# Fitting a nanobody to the helices of a DUF86 domain-containing protein

How can a nanobody grip a surface where oily side chains lie right beside charged ones? That was the problem posed by this largely helical site on a DUF86 domain-containing protein. Covering nonpolar groups generally pays, while taking water away from polar groups has a price.

Here was our target: MTAAKYTLATHLNHLRQFTKKQKEYQKKVSQKTFLTDEMAQDALLKSLERVLESVITISNMIIAEEDFKKPETKQNAFEILASEKVITKILSKKLEGVAGFRNILIHDYIDLNLKLAYRNAVKSMPVFDEFSKQIARHIKKS

And here was the starting nanobody: QVQLVESGGGLVQPGRSLRLSCAASGYDLSYKYIAWYRQAPGKQRELVASIGLFDPTAYADSVKGRFTISRDNGKNTVYLQMNSLKPEDTAVYYCNVIGTDYWGQGTQVTVSS

Here is the predicted structure of the unmutated complex.
């Protein structure tokens, strides 16, 4: 295993750990508790942000290690990975949606935004699992 | 160039229904966070309904049970079905991609007896 593959595998393991922790928080924190307990809100949202940051970090690492060149466009990291067939186009679109979740996290926490944040956090878990699967496949191929 | 175009507004009597559409061009609405806002004269714009990743939805209390937001990825369009309309629902309705400055021009909804 090359040094680059070892480092990427280590980051993938961290992503899996962060995703597992987030799932544990979602089991402990009901939607009702999330809406009414600021400490639970902060713990769950911060944990989710850590998962999102890990996905972005892994994506940028692959782009840098593979020396992928962006077309002269406004392509984001997920579009680059999809165009290079590291991830599927459908997963890339889902990840763009998940990255947009940060904008909900940085707004004032009004009840409507908080309900959406909780529901989207739950729905995002399969996206992170699929990313991990496709990245593991990439590591085996390269 | 990104464009969002709202349509489906109009003048209706209380208790009636309208369906608003927000069609996008130059931007893919799939798996994006989309909201409907409304603004009545002299008031601040307020969030009415939102739809997120894999279509979970959220609604303002004032419209819950009466309004339904939905998305058709094949038509790149988001809808707002508005049932049991009240005079208090009178406003210009805007769609927005949450986290961006992409807004439509708005569509007027007037509910009056």
């Amino acid at each position: 295993m090359t040094a680059a593959k070892y480092t990427l595998a280590t980051h993938l393991n961290h992503l899996r750990q962060f995703t597992k922790k987030q799932k544990e928080y979602q089991k402990k924190v009901s939607q009702k508790t999330f809406l009414t307990d600021e400490m639970a809100q902060d713990a769950l949202l911060k944990s989710l942000e850590r998962v999102l940051e890990s996905v972005i970090t892994i994506s940028n690492m692959i782009i840098a290690e593979e020396d992928f060149k962006k077309p002269e466009t406004k392509q984001n990291a997920f579009e680059i990975l999809a165009s290079e067939k590291v991830i599927t186009k459908i997963l890339s679109k889902k990840l763009e949606g998940v990255a947009g979740f940060r904008n909900i996290l940085i707004h004032d926490y009004i009840d409507l935004n908080l309900k959406l944040a909780y529901r989207n956090a739950v729905k995002s878990m399969p996206v992170f699992d699929e990313f991990s699967k496709q990245i593991a496949r990439h590591i085996k191929k390269s | 160039q990104v464009q969002l175009v709202e349509s489906g507004g109009g003048l209706v009597q209380p208790g009636r229904s309208l369906r608003l559409s927000c069609a996008a061009s130059g931007y893919d609405l799939s798996y994006k966070y989309i909201a409907w806002y409304r603004q009545a004269p002299g008031k601040q714009r307020e969030l009415v309904a939102s739809i997120g990743l894999f279509d979970p939805t959220a609604y303002a209390d004032s419209v819950k049970g009466r309004f339904t937001i939905s998305r058709d990825n094949g038509k790149n369009t988001v809808y707002l079905q508005m049932n049991s309309l009240k005079p208090e629902d009178t406003a210009v309705y805007y769609c927005n991609v949450i986290g961006t400055d992409y807004w439509g021009q708005g569509t007027q909804v007037t509910v009056s007896s």

All the structures and binding effects that follow came from computational prediction, with nothing measured at the bench. A script chose the swaps and applied them to the best design so far, which we will call the reference. Residues are numbered sequentially along each chain, without an antibody numbering scheme.

## 1. G52->S + Y59->W

We began in the binder's CDR2, where G52 grazed target L116 and N120, and Y59 brushed target L112. With serine and tryptophan in their places, the design ranked far worse than the start. It could not be placed reliably on the target. Both swaps added bulk, and either could have been responsible.

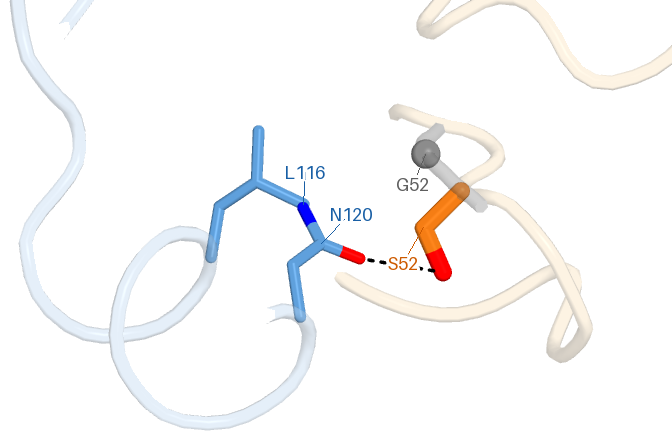
The G52->S swap beside target L116 and N120, with the old side chain in gray, the new one in orange and target residues in blue. In every panel, a dashed line is a polar contact in that particular model; only those that persist from model to model count as bonds in the text.

## 2. Y31->Q

In CDR1, Y31 lay against target K93 and K94. With glutamine there, predicted binding was far weaker, and no dependable pose emerged. An aromatic ring offers a broad face to lysine's long side chain, and glutamine probably could not replace that surface.

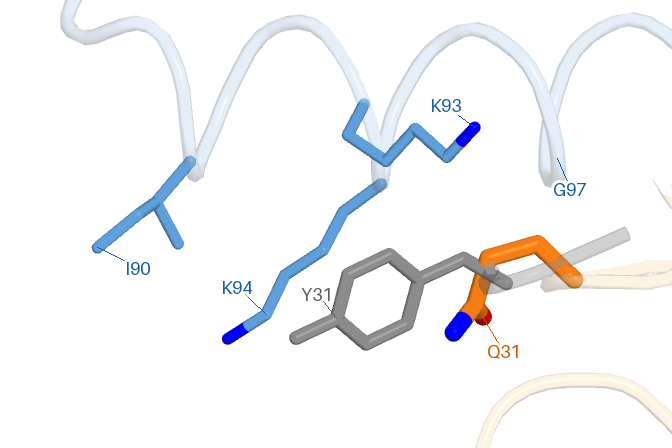
Y31->Q near target I90, K93, K94 and G97.

## 3. G52->R

Now G52, only lightly in contact with target L116 and N120, became arginine. This design ranked far lower than the start, and its position on the target was uncertain. There may have been too little room for a long, charged side chain so close to the helix.

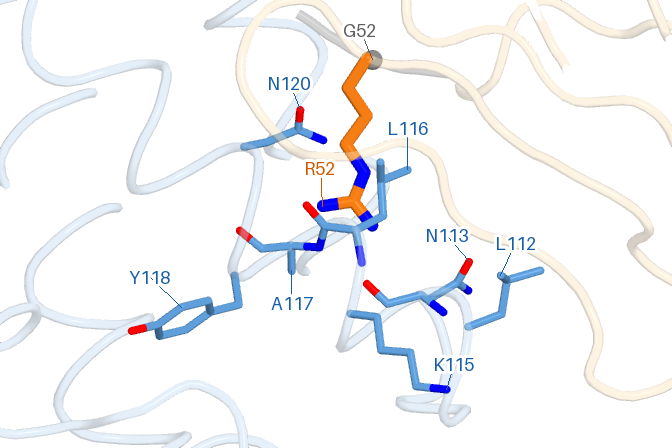
G52->R laid onto the earlier design's pose, with target residues including L112, L116 and N120.

## 4. Y33->F

Y33 in CDR1 covered target G97, G100, F101, I104, L116 and N120. Phenylalanine removed only its hydroxyl. The design ranked better and became the reference, so F33 was carried forward.

The ring kept target F101, I104, L116 and N120, left the glycines and reached L112. Binder L53 gained packing against target F101 and N120, while binder K32 lost its salt bridge to target E96. This mostly nonpolar patch likely preferred a ring with no hydroxyl to bury.

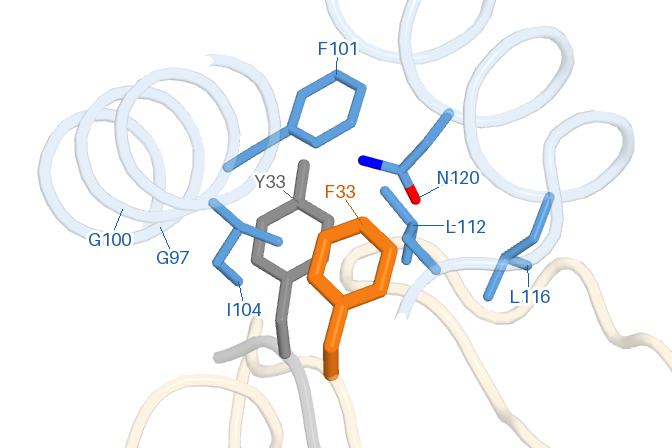
Y33->F among target G97, G100, F101, I104, L112, L116 and N120.

## 5. P56->G

P56 in CDR2 rested on target L116, R119, N120 and K123. Exchanging rigid proline for flexible glycine left the ranking about the same, and the swap was not kept. Glycine only skimmed target L116 and R119, and binder F54 lost target K94. Perhaps added backbone freedom offset the lost packing.

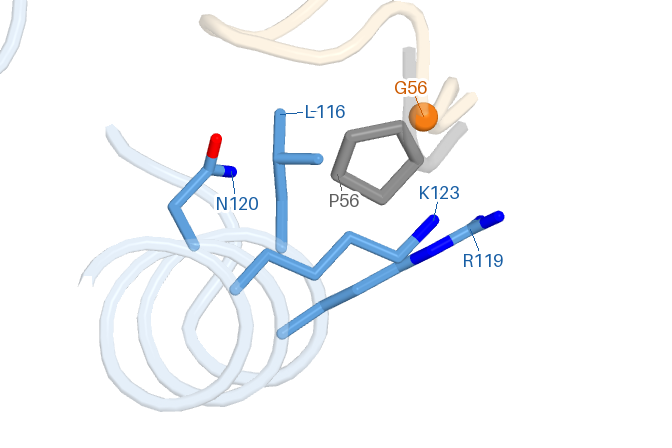
P56->G beside target L116, R119, N120 and K123.

## 6. L53->P

In the same loop, L53 contacted target G97, V98, F101 and N120, and its backbone hydrogen-bonded to N120. The proline version ranked roughly level with the reference, which stayed in place.

P53 touched only target G97 and N120, without the hydrogen bond, and binder F33 traded target L112 for G100. Leucine's longer reach appeared dispensable.

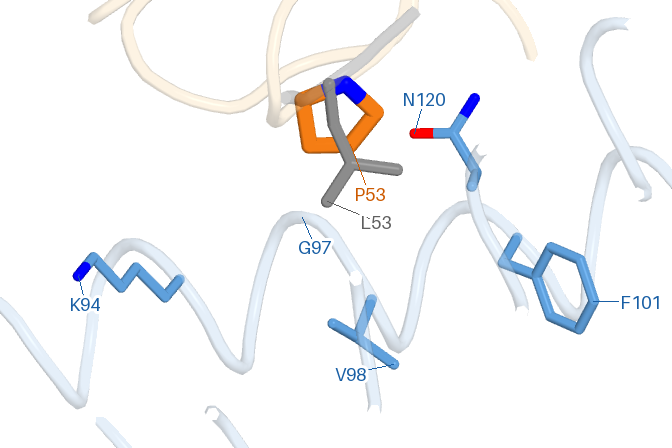
L53->P with target K94, G97, V98, F101 and N120.

## 7. F54->G

Next door, binder F54 spread across target K94, V98, K123, S124 and V127. Glycine removed the entire side chain, and the design underperformed in silico.

G54 made no lasting contact, and the nanobody shifted. Binder F33 lost target F101, I104 and L112 while gaining G97, and binder K32 recovered its salt bridge to target E96. A side chain at position 54 probably helped hold the whole interface in register.

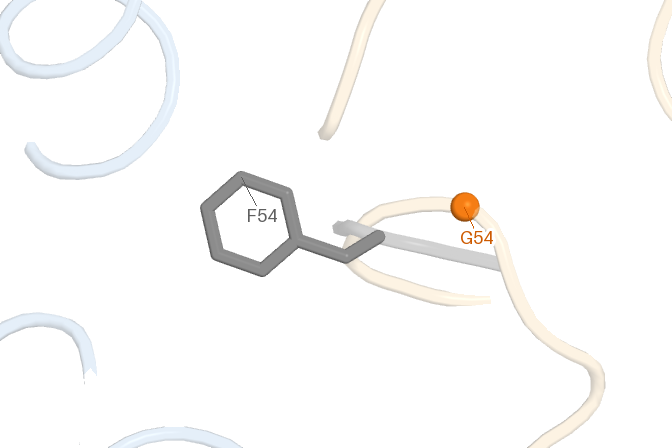
F54->G with the old binder laid onto the new pose, where no target residue is near enough to be drawn.

## 8. Y31->D + F33->M

Two CDR1 rings changed together: Y31, which leaned on target K93 and K94, and F33, which met target F101, I104, L112, L116 and N120. This design was expected to be a far weaker binder.

D31 still touched target K93 but brought a negative charge near target E96. M33 retained only target F101, I104 and L116. A new hydrogen bond from binder S30 to target K93 evidently did not compensate. Repulsion, reduced packing or both could explain the drop.

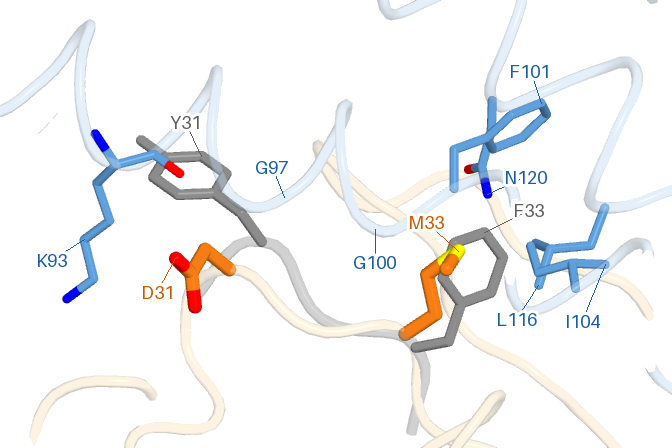
Y31->D + F33->M with target residues including K93, F101, I104 and L116.

## 9. F54->Y

Here a hydroxyl was added to F54, the CDR2 ring lying on target K94, V98, K123, S124 and V127. The design ranked lower than the reference.

Tyrosine hydrogen-bonded to the backbone of target K94 but lost V98, and binder F33 and A58 lost target L112 and N113, respectively. A new hydrogen bond need not be a net gain: this one may not have repaid the cost of dehydrating and accommodating the hydroxyl.

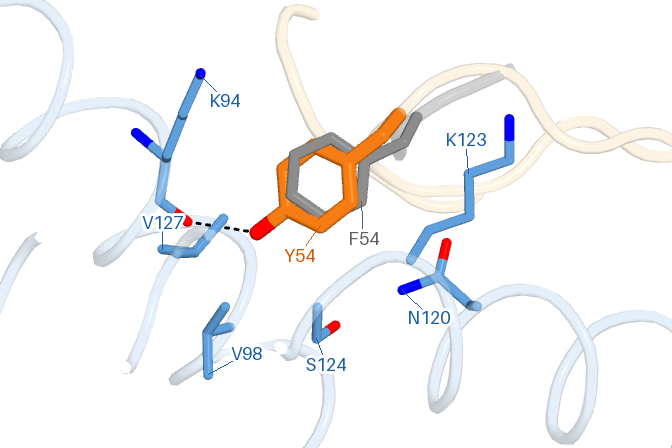
F54->Y among target K94, V98, N120, K123, S124 and V127.

## 10. F54->L

What about leucine in place of F54, against that same patch around target V98 and V127? Predicted binding was about unchanged, and the reference kept phenylalanine.

Leucine held only target K123, but contacts rearranged elsewhere: binder K32 paired with target E96, and binder L47 reached target I110. Set beside glycine and tyrosine, this suggested that the position favored a substantial nonpolar side chain, aromatic or otherwise.

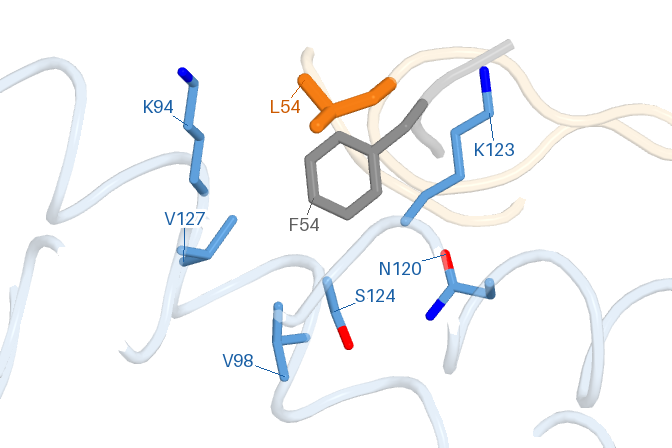
F54->L among target K94, V98, N120, K123, S124 and V127.

## 11. S50->L + A58->E

On opposite flanks of CDR2, S50 just reached target L116, and A58 sat against target N113. With leucine and glutamate, the design ranked about the same, and neither swap was retained.

L50 packed against target L112 and L116, while E58 met target K115 and L116 and formed a salt bridge with R119. Binder F33 lost target L112. The contacts alone did not explain why these additions brought no gain.

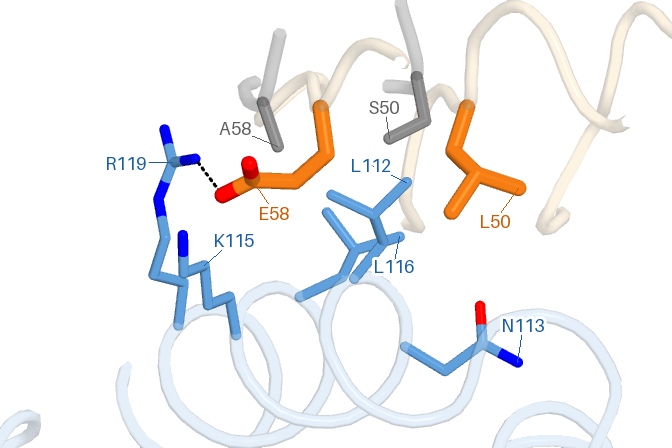
S50->L + A58->E beside target L112, N113, K115, L116 and R119.

## 12. L53->H + G99->S

This design changed L53 in CDR2, which touched target G97, V98, F101 and N120, along with G99 in CDR3, which grazed target I104. It ranked worse.

Histidine kept the backbone hydrogen bond and added side-chain bonds to target N120 and S124, but lost F101. S99 contacted target N103. Burying a polar ring may have been costly, although the effects of the two swaps could not be separated.

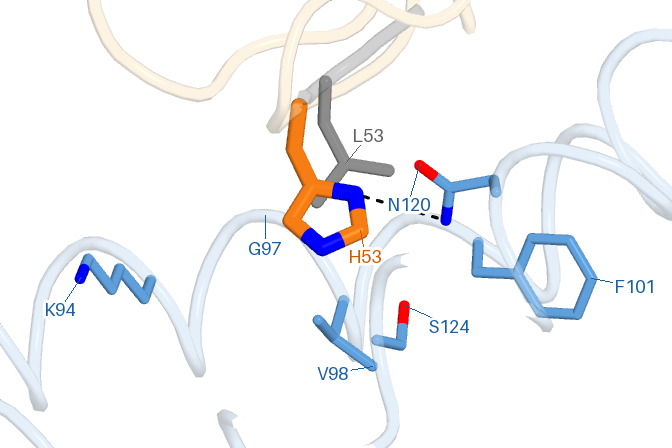
L53->H with target K94, G97, V98, F101, N120 and S124.

## 13. P56->K

Lysine replaced binder P56, which had nestled against target L116, R119, N120 and K123. Predicted binding was far weaker, with no trustworthy arrangement of the complex. Since glycine had been tolerated, losing proline was unlikely to be the cause. More plausibly, a long positive side chain fitted badly beside target R119 and K123.

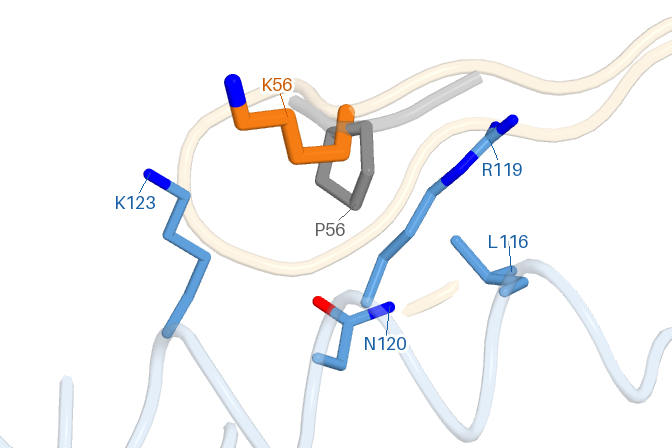
P56->K near target L116, R119, N120 and K123.

## 14. A58->K

Further along CDR2, A58 touched target N113. Its lysine variant underperformed by a wide margin in silico, and the pose was too uncertain for contacts to be read. Glutamate had been accommodated here in design 11, albeit with another swap, so repulsion from target K115 and R119 seemed likelier than size alone.

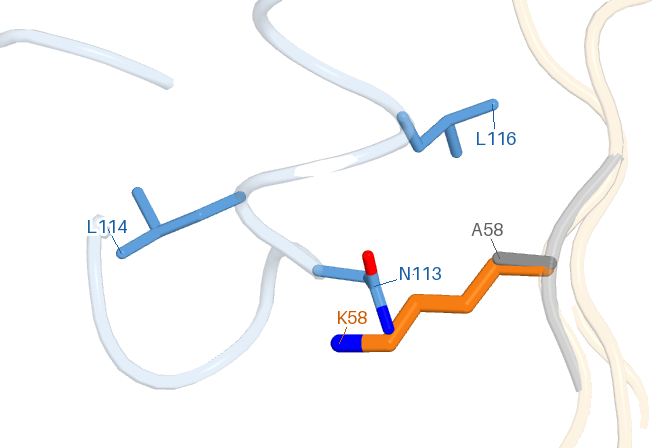
A58->K laid onto the earlier design's pose, with target N113, L114 and L116.

## 15. I98->L

In CDR3, I98 packed against target I104. Leucine, its differently branched isomer, made little difference to the ranking and was not adopted. It made only glancing contact with target I104 and L112, suggesting that snug packing here mattered little.

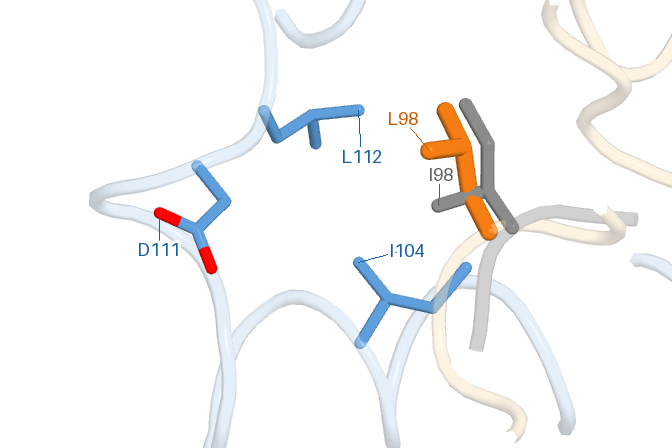
I98->L near target I104, D111 and L112.

## 16. Y31->L

Back in CDR1, leucine replaced Y31 alongside target K93 and K94. The design was expected to be a weaker binder than the reference.

L31 kept target K93 but lost K94, and the salt bridge from binder D28 to target K93 disappeared. Together with the glutamine result, this suggested that nonpolar bulk supplied only part of what tyrosine's flat ring offered the lysines.

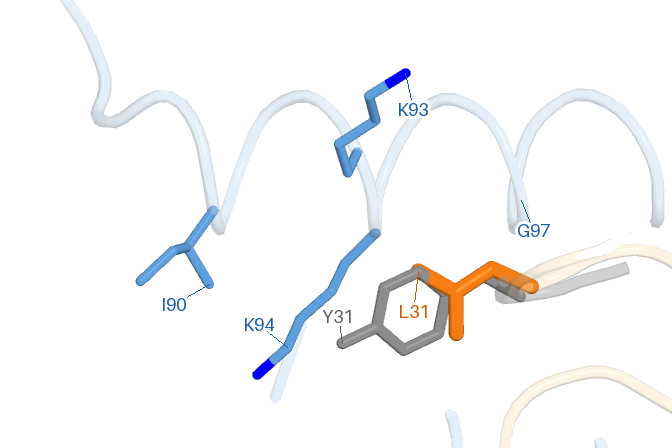
Y31->L near target I90, K93, K94 and G97.

## 17. L53->P + P56->G

Two CDR2 swaps now came together. L53 had touched target G97, V98, F101 and N120, and P56 had touched target L116, R119, N120 and K123. The design ranked far higher and became the reference, carrying both swaps forward.

P53 sat against target G97 and N120, and the backbone of G56 hydrogen-bonded to target N120. The binder's framework also engaged target Y109, through Y37 packing and an R45 backbone hydrogen bond. Binder F33 gained target G100 while giving up L112 and N120.

Each swap alone had been neutral against the same reference, so the gain belonged to the pair. Stiffening one point of the loop while freeing another probably let its backbone settle against the helix.

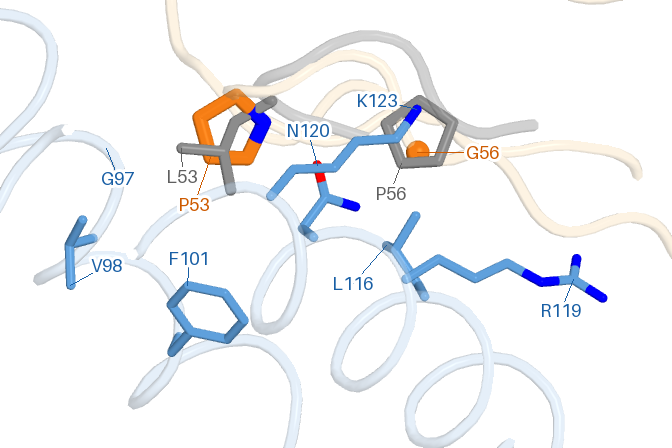
L53->P + P56->G with target G97, V98, F101, L116, R119, N120 and K123.

## 18. F33->L

In the new reference, binder F33 covered target G100, F101, I104 and L116. With leucine, the design ranked far worse, so phenylalanine stayed.

L33 reached only target I104, and binder Y37, R45 and L47 all lost target Y109. The smaller side chain probably could not span the patch, which may have unseated the framework too.

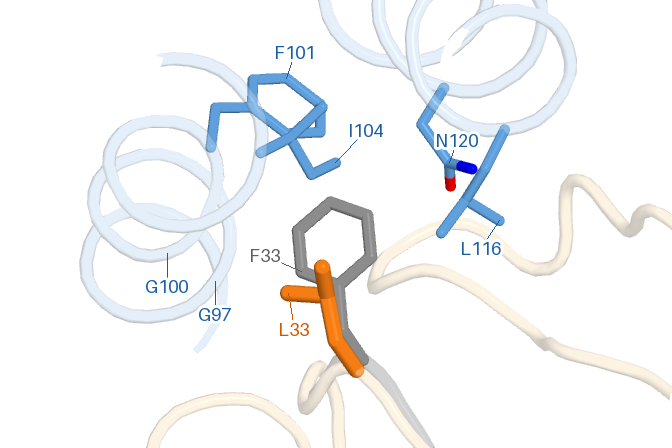
F33->L among target G97, G100, F101, I104, L116 and N120.

## What this target asked of a binder

The best design overall was design 17, carrying Y33->F + L53->P + P56->G. Its predicted binding was far stronger than that of the start, and its interface was modelled with confidence.

Its sequence was: QVQLVESGGGLVQPGRSLRLSCAASGYDLSYKFIAWYRQAPGKQRELVASIGPFDGTAYADSVKGRFTISRDNGKNTVYLQMNSLKPEDTAVYYCNVIGTDYWGQGTQVTVSS

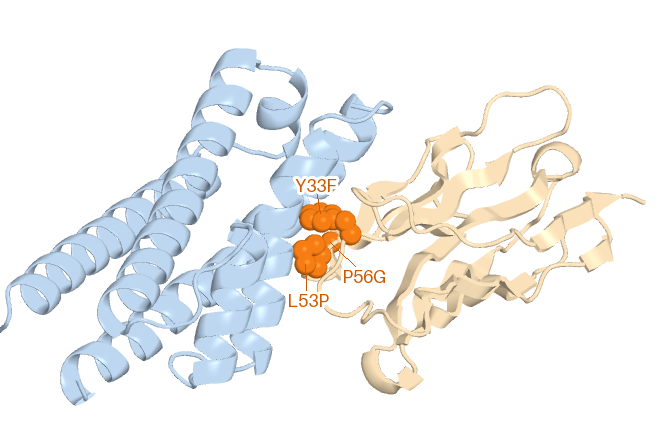
The whole final complex, with the target in pale blue, the binder in pale orange and side chains that differ from the start as orange spheres.

The predictions favored three anchors on the binder. Position 33 did best with phenylalanine over target F101, I104 and L116. Position 54 called for a nonpolar side chain near target K123, with phenylalanine and leucine ranking alike. Position 31 favored tyrosine against target K93 and K94, beside the salt bridge from binder D28.

In CDR2, the predictions rewarded P53 and G56 together, with the backbone of binder residues 54 to 56 hydrogen-bonding to target N120. Framework contacts with target Y109 accompanied that arrangement.

They disfavored positive side chains at binder positions 52, 56 and 58, facing the helix that bears target K115, R119 and K123. They also disfavored hydroxyls on the rings at 33 and 54, removal of the side chain at 54, and loss of the ring at 31 or 33. Designs that added side-chain hydrogen bonds or salt bridges ranked no higher. What the predictions favored was well-fitted rings and a loop shaped to bring its backbone to the helix.